# Reshaping a minibinder for a Streptomyces ADF-H domain protein

A leucine on a beta strand offers a hydrophobic foothold on a surface otherwise rich in charged side chains. It belongs to our target, an ADF-H domain-containing protein from Streptomyces.

Target sequence: MSSGIDVDSSSVRAFLELKSRREVNTVIYLIDDTSDAVVPGLHGNLTLDELQQALPADEPRLIVYDLTFAAADGARRKEIVLIEWMPGAAVPRARAAYAAASTALRGTLDEIHVRIPATELSELEYRHLVARAV

Starting 69-residue minibinder: MKKEALIIIRRKGNEIEYELYLNGKFRLRITVDRIFSKGERDAREFFLRLGRKLHDEYKYDIRIEEEEE

A model of the two together, with the target as the first chain:
Amino acid sequence: MSSGIDVDSSSVRAFLELKSRREVNTVIYLIDDTSDAVVPGLHGNLTLDELQQALPADEPRLIVYDLTFAAADGARRKEIVLIEWMPGAAVPRARAAYAAASTALRGTLDEIHVRIPATELSELEYRHLVARAV
Amino acid sequence: MKKEALIIIRRKGNEIEYELYLNGKFRLRITVDRIFSKGERDAREFFLRLGRKLHDEYKYDIRIEEEEE
């Protein structure tokens, strides 16, 4: 019943760079080994191909990504999505920790309505993300 | 004619900025907080993978420069 993992205040600041200031389209969050809190790591403006290059093959990450896509009606849309990167090589304890971290992060950050679990890099391709965001 | 990929690393207090220029044109910037070592490791691995791809697949010469704060 109690909250799981803590979310460091720097995580909220990094999110505001994406949501409010629109300075970046990507924040990759991780669990810090020392504090056991969710903290921001790498952030910047990344294409989806570049995002794939930034993810470890054997450890989970939580990615807040400002996805821009063409809707079926031709309109350009933006959606802030939370990608739960859970690669097959990650150990079960890490997957459990990052599931808790995802819940905590979603409870702390405003207006993230789309959660996209991914276990393989191919699931981070444009068409797959857009299919999950609509 | 010569393909150059320049990576510039700038330390700014507790943050590290990485910029990539391809043939003199700005391509991307990422930032990490040095306090959280996994973030710095992720950035290093990103540029290792990207550099390998740029060199092996696209034939860029890779150059890395560090600037002090």

Every structure and binding outcome here is computed, not measured.

That leucine is target Leu42. The binder's third strand lies against it, while the following loop and first helix reach the surrounding surface. Each round makes substitutions in the working design, the best one so far.

## Round 1: R27N/R49W

Q: Binder Arg27, on the third strand, forms a salt bridge with target Glu50, and helical Arg49 hydrogen-bonds to the backbone of target Gln53. How does R27N/R49W compare with the starting design?

A: Its predicted affinity falls short. Asn27 makes no lasting contact, while Trp49 packs against and hydrogen-bonds to target Gln53. Asparagine's poor fit to strands or tryptophan's bulk could be responsible.

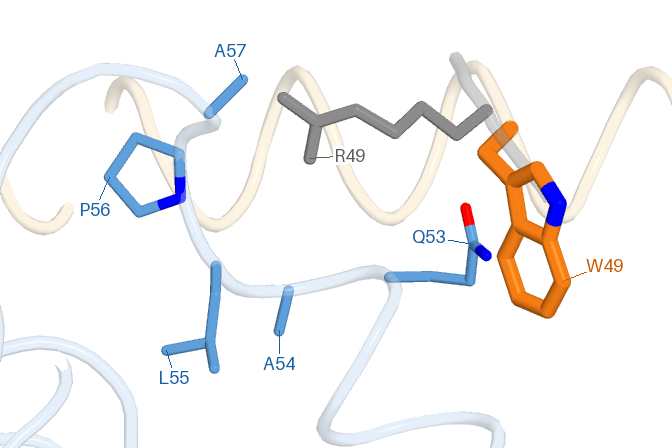
R49W beside target Gln53, Ala54 and Pro56, with the old side chain gray, the new one orange and target residues blue. Each close-up shows one of several predicted models, with close polar atoms joined by dashes; some don't hold up in repeat predictions, and the text doesn't count them.

## Round 2: F36Y/L50I

Q: Binder Phe36, in the loop, rests on target Asp32 and Val39, while helical Leu50 has no steady partner. What does F36Y/L50I do?

A: It is predicted to bind better and becomes the working design. Tyr36 keeps both contacts, and Ile50 reaches target Gln53. The added packing may help, as may a hydroxyl in polar surroundings, but neither is tested alone.

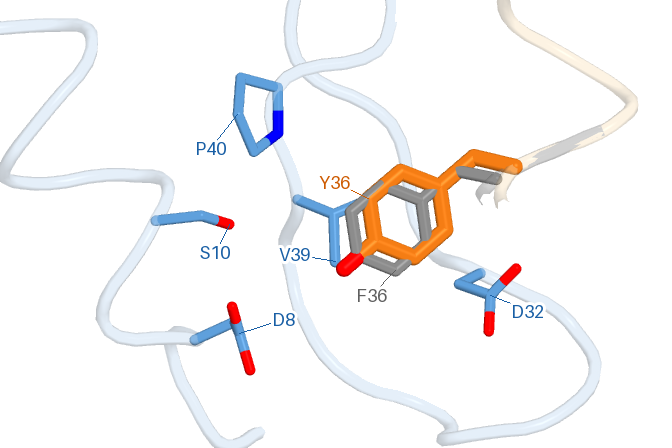
F36Y among target Asp8, Ser10, Asp32 and Val39.

## Round 3: Y36E/R49P

Q: Binder Tyr36 covers target Asp32 and Val39, and binder Arg49 both touches and hydrogen-bonds to target Gln53. Is it fair to say that Y36E/R49P outperforms the working design?

A: No, its computed binding is far worse. Both positions lose their contacts, and binder Val32 leaves target Leu42 as binder Asp33 meets target Pro40 and Gly41. Proline probably disrupts the helix, and glutamate may be repelled by target Asp32.

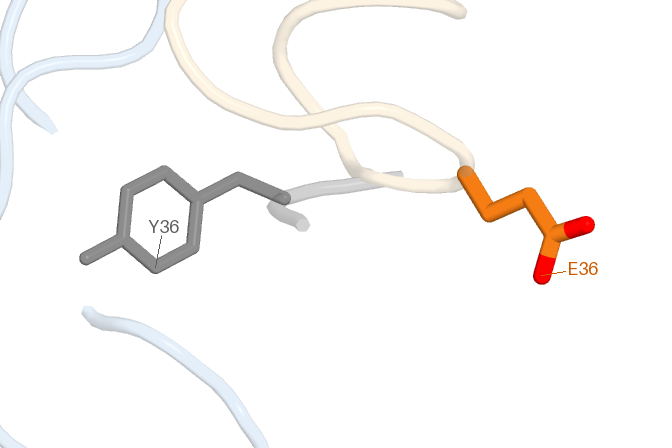
Y36E, with the old binder laid onto the new pose and no target residue near enough to draw.

## Round 4: T31K/D42P

Q: Binder Thr31 lies against target His43 and pairs with it backbone to backbone. On the binder's helix, Asp42 forms a salt bridge with target Arg61. True or false: T31K/D42P favors binding.

A: False; it is predicted to disfavor binding heavily. The variant cannot be placed reliably on the target. Proline removes the negative charge and likely distorts the helix, while lysine may support the strand less well than threonine.

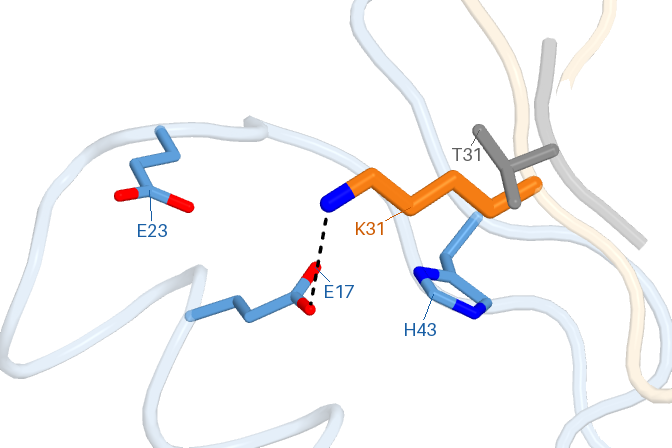
T31K near target Glu17, Glu23 and His43.

## Round 5: V32Y/D42E

Q: Binder Val32 sits against target Leu42, and binder Asp42 pairs with target Arg61. Would V32Y/D42E bind better or worse than the working design?

A: Far worse, by prediction. Tyr32 finds no steady partner. Glu42 keeps the salt bridge but also approaches target Glu59, another negative charge. Both replacements may simply be too large for their places.

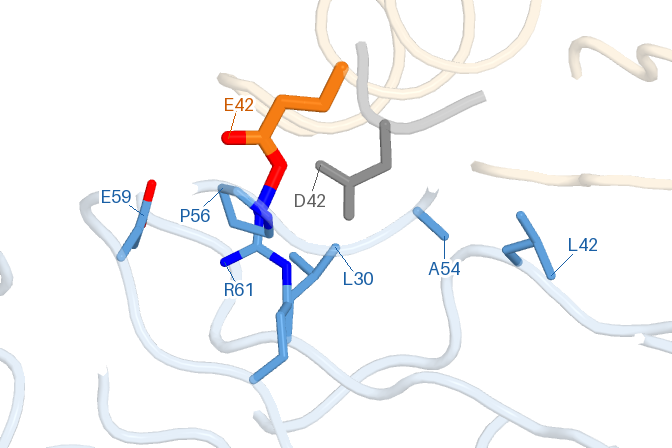
D42E with target Leu30, Leu42, Glu59 and Arg61.

## Round 6: R27T/F46K

Q: Binder Arg27 pairs with target Glu50, and helical Phe46 lies across target Glu50, Gln53 and Ala54. Where does R27T/F46K land relative to the working design?

A: Far below it in predicted binding, with no dependable bound arrangement. A flexible, charged lysine is plausibly a poor stand-in for a broad aromatic ring, though Thr27 may share the blame.

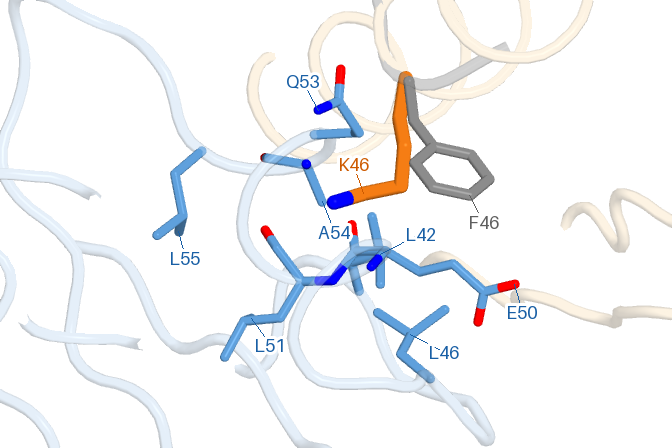
F46K, laid onto the earlier design's pose, near target Glu50, Gln53 and Ala54.

## Round 7: R27N/L28R

Q: Next to binder Arg27 and its salt bridge, Leu28 only grazes target Asn45 and Glu50. How does R27N/L28R compare with the working design?

A: Its modelled affinity falls far short. Asn27 loses the bridge to target Glu50, but Arg28 takes it over and hydrogen-bonds to the backbone of target Asn45. These contacts do not explain the drop; perhaps the binder's own strand suffers.

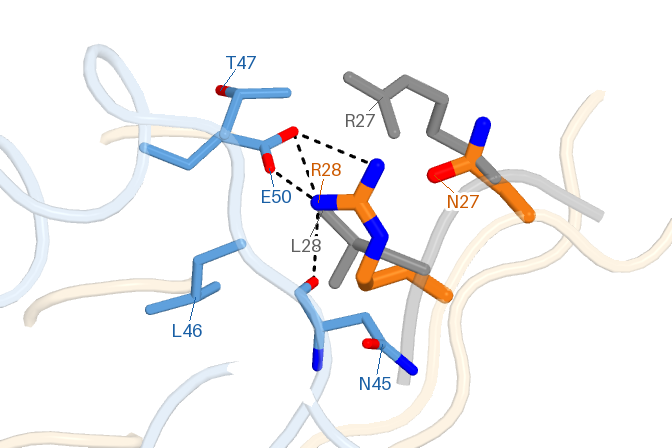
R27N/L28R beside target Asn45, Leu46, Thr47 and Glu50.

## Round 8: I30T/K38Q

Q: Ile30, on the binder's strand, touches target Leu42 and Leu46. Lys38, on its helix, leans on target Leu30 and forms a salt bridge with target Asp33. What is the effect of I30T/K38Q?

A: It is expected to weaken binding. Thr30 retains only target Leu42. Gln38 keeps target Leu30, trading the bridge for packing against target Asp33 and a hydrogen bond to the backbone of target Ile31. A polar threonine beside leucines is one likely cost.

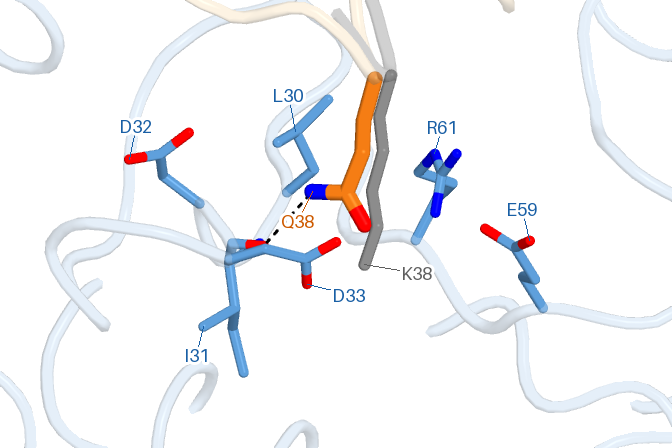
K38Q with target Leu30, Ile31 and Asp33.

## Round 9: Y36F/D42E

Q: Binder Tyr36 contacts target Asp32 and Val39, and binder Asp42 bridges to target Arg61. Does Y36F/D42E outperform the working design?

A: No, it is predicted to do far worse. Both new residues keep those partners, so the contacts offer little explanation. Glu42 now appears in two large losses, suggesting that side-chain length matters, but the missing hydroxyl could also contribute.

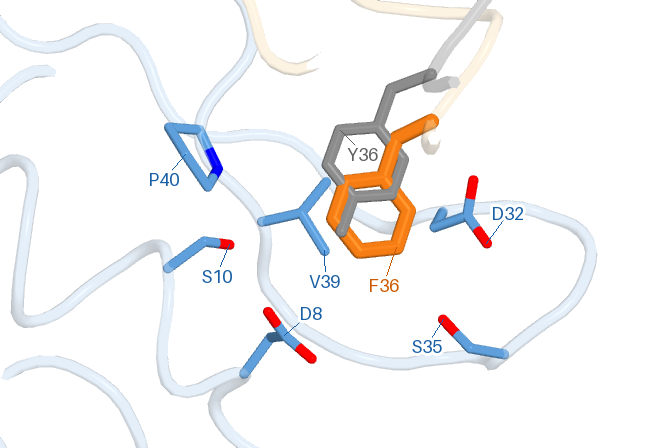
Y36F among target Asp8, Ser10, Asp32 and Val39.

## Round 10: I30F/K38W

Q: Binder Ile30 meets target Leu42 and Leu46, and binder Lys38 meets target Leu30 and Asp33. True or false: I30F/K38W favors binding.

A: False; computed binding is much poorer. Phe30 touches only target Leu42, and Trp38 spreads over target Leu30, Asp32 and Asp33 without a salt bridge. The rings may be too bulky for a close fit.

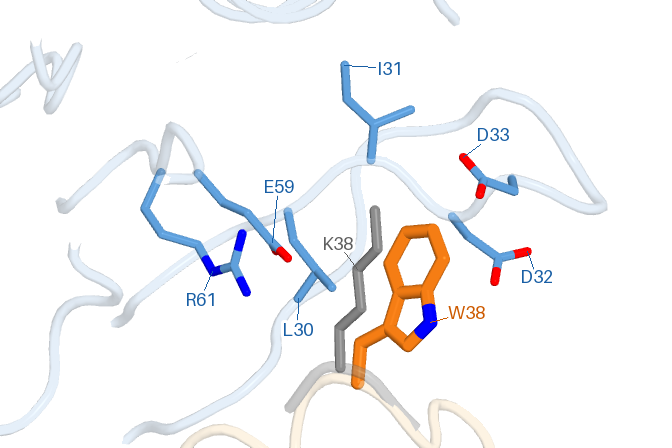
K38W beside target Leu30, Asp32 and Asp33.

## Round 11: I30L/D42I

Q: Binder Ile30 rests on target Leu42 and Leu46, while binder Asp42 holds target Arg61. Would I30L/D42I bind better or worse?

A: Far worse, according to the prediction. Leu30 keeps both leucines and adds target Gly44, and binder Tyr36 gains hydrogen bonds to target Asp8 and Ser10. Ile42, however, only brushes the target. Losing its salt bridge plausibly outweighs the new contacts.

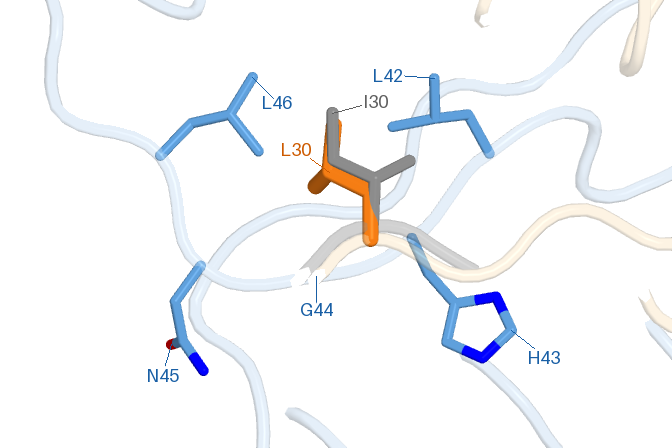
I30L with target Leu42, Gly44 and Leu46.

## Round 12: Y36F/A43K

Q: Binder Tyr36 lies on target Asp32 and Val39, and helical Ala43 is just within reach of target Leu42. Where does Y36F/A43K land?

A: Far below the working design in modelled binding, with no trustworthy placement on the target. A long, charged lysine may crowd target Leu42, although its effect cannot be separated from losing the tyrosine hydroxyl.

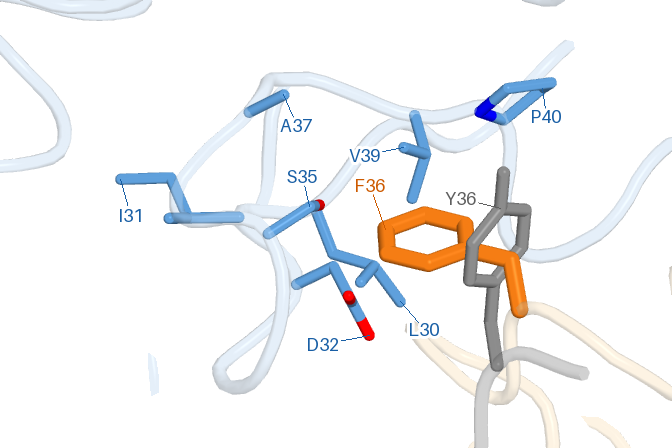
Y36F, laid onto the earlier design's pose, near target Asp32, Val39 and Pro40.

## Round 13: S37P/G39A

Q: At the start of the binder's helix, Ser37 has no steady partner, and Gly39 skims target Leu30, Gly41 and Leu42. How does S37P/G39A compare with the working design?

A: It comes out ahead in predicted affinity, and both substitutions carry forward. Pro37 lightly touches target Asp32, and Ala39 settles against target Gly41. Binder Thr31 adds a hydrogen bond to target His43, while binder Ile30 loses target Leu46. Proline often suits a helix's first turn, and alanine favors helices more than glycine does, so the pair may steady this segment.

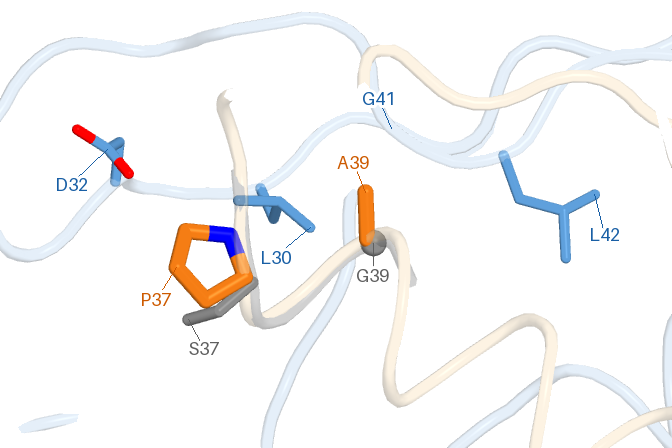
S37P/G39A beside target Leu30, Asp32, Gly41 and Leu42.

## Round 14: K38I/K53R

Q: Binder Lys38 touches target Leu30 and bridges to target Asp33. Farther along the helix, Lys53 pairs with target Asp49. How does K38I/K53R affect binding?

A: It is predicted to roughly match the working design, which stays unchanged. Ile38 packs against target Leu30 and Asp33, and Arg53 preserves the bridge to target Asp49. Packing may be enough at binder position 38.

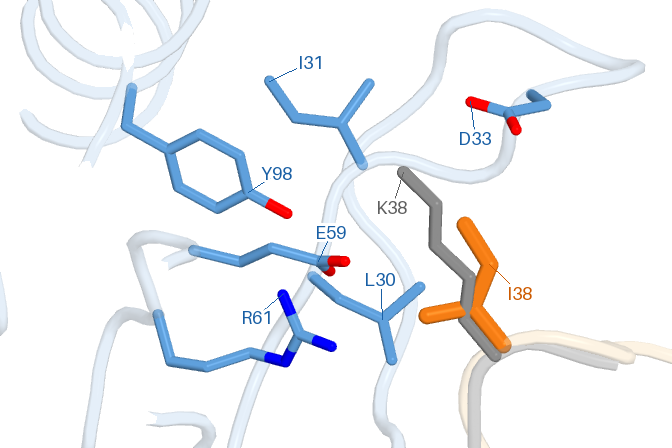
K38I with target Leu30, Ile31 and Asp33.

## Round 15: R27A/K38I

Q: Binder Arg27 and Lys38 form salt bridges with target Glu50 and Asp33, respectively. Is it fair to say that R27A/K38I outperforms the working design?

A: No, predicted binding is on par, and the pair is not kept. Both bridges disappear, though Ile38 still touches target Leu30. Binder Tyr36 gains a hydrogen bond to target Ser10, and binder Phe46 reaches target Leu42. The two bridges appear dispensable, or at least replaceable.

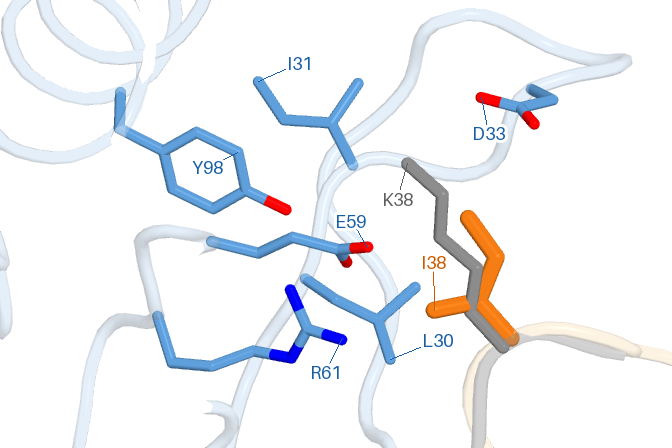
K38I near target Leu30, Asp33 and Glu59.

## Round 16: I30V/E68N

Q: Binder Ile30 contacts target Leu42, while Glu68, on the binder's fourth strand, has no lasting target contact. True or false: I30V/E68N favors binding.

A: False; computed binding is about the same, so the working design stands. Val30 keeps target Leu42, binder Phe46 also reaches it, and Asn68 remains unengaged. Valine probably serves because it shares isoleucine's nonpolar, beta-branched shape.

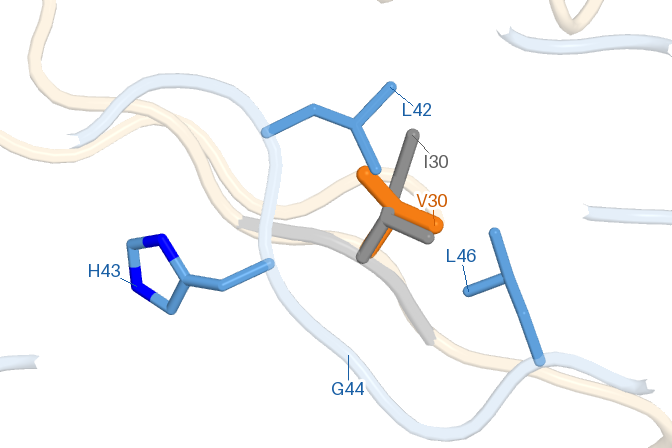
I30V beside target Leu42, His43, Gly44 and Leu46.

## The final design: F36Y/S37P/G39A/L50I

The best design combines rounds 2 and 13. It is predicted to bind better than the start, and its interface is modelled with confidence.

Final sequence: MKKEALIIIRRKGNEIEYELYLNGKFRLRITVDRIYPKAERDAREFFLRIGRKLHDEYKYDIRIEEEEE

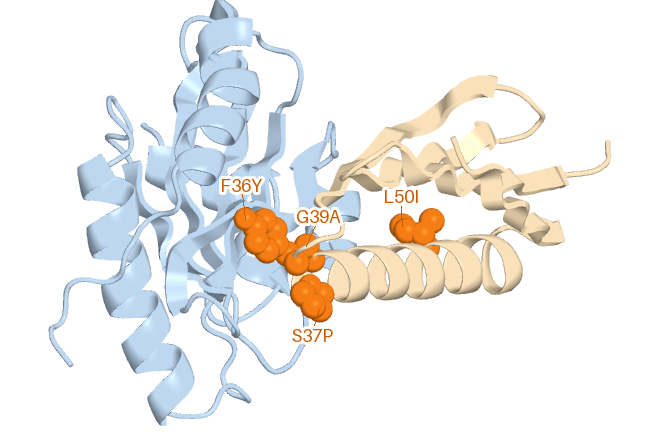
The final complex, with the target pale blue, the binder pale orange and side chains that differ from the start as orange spheres.

## What this target wants

Because the substitutions come in pairs, lessons about single positions are inferences. The predictions favor a binder strand that pairs with target His43 through Thr31, with compact, beta-branched hydrophobic residues at positions 30 and 32 against target Leu42. In the binder's loop, they favor Tyr36 over target Asp32 and Val39.

The favored helix begins with Pro37 and Ala39, offers a short acidic Asp42 to target Arg61, and stays small at position 43. Its Phe46, Arg49 and Ile50 supply aromatic packing, a hydrogen bond and aliphatic packing around target Gln53. Lysine or arginine at binder position 53 can meet target Asp49, while the charges at binder positions 27 and 38 look optional.

The predictions disfavor binders with proline inside the helix, asparagine at 27, large rings at 30, 32, 38 or 49, a polar residue at 30, or new charges at 28, 31, 36, 43 or 46. Every variant that replaces binder Asp42, even with glutamate, is predicted to bind far worse.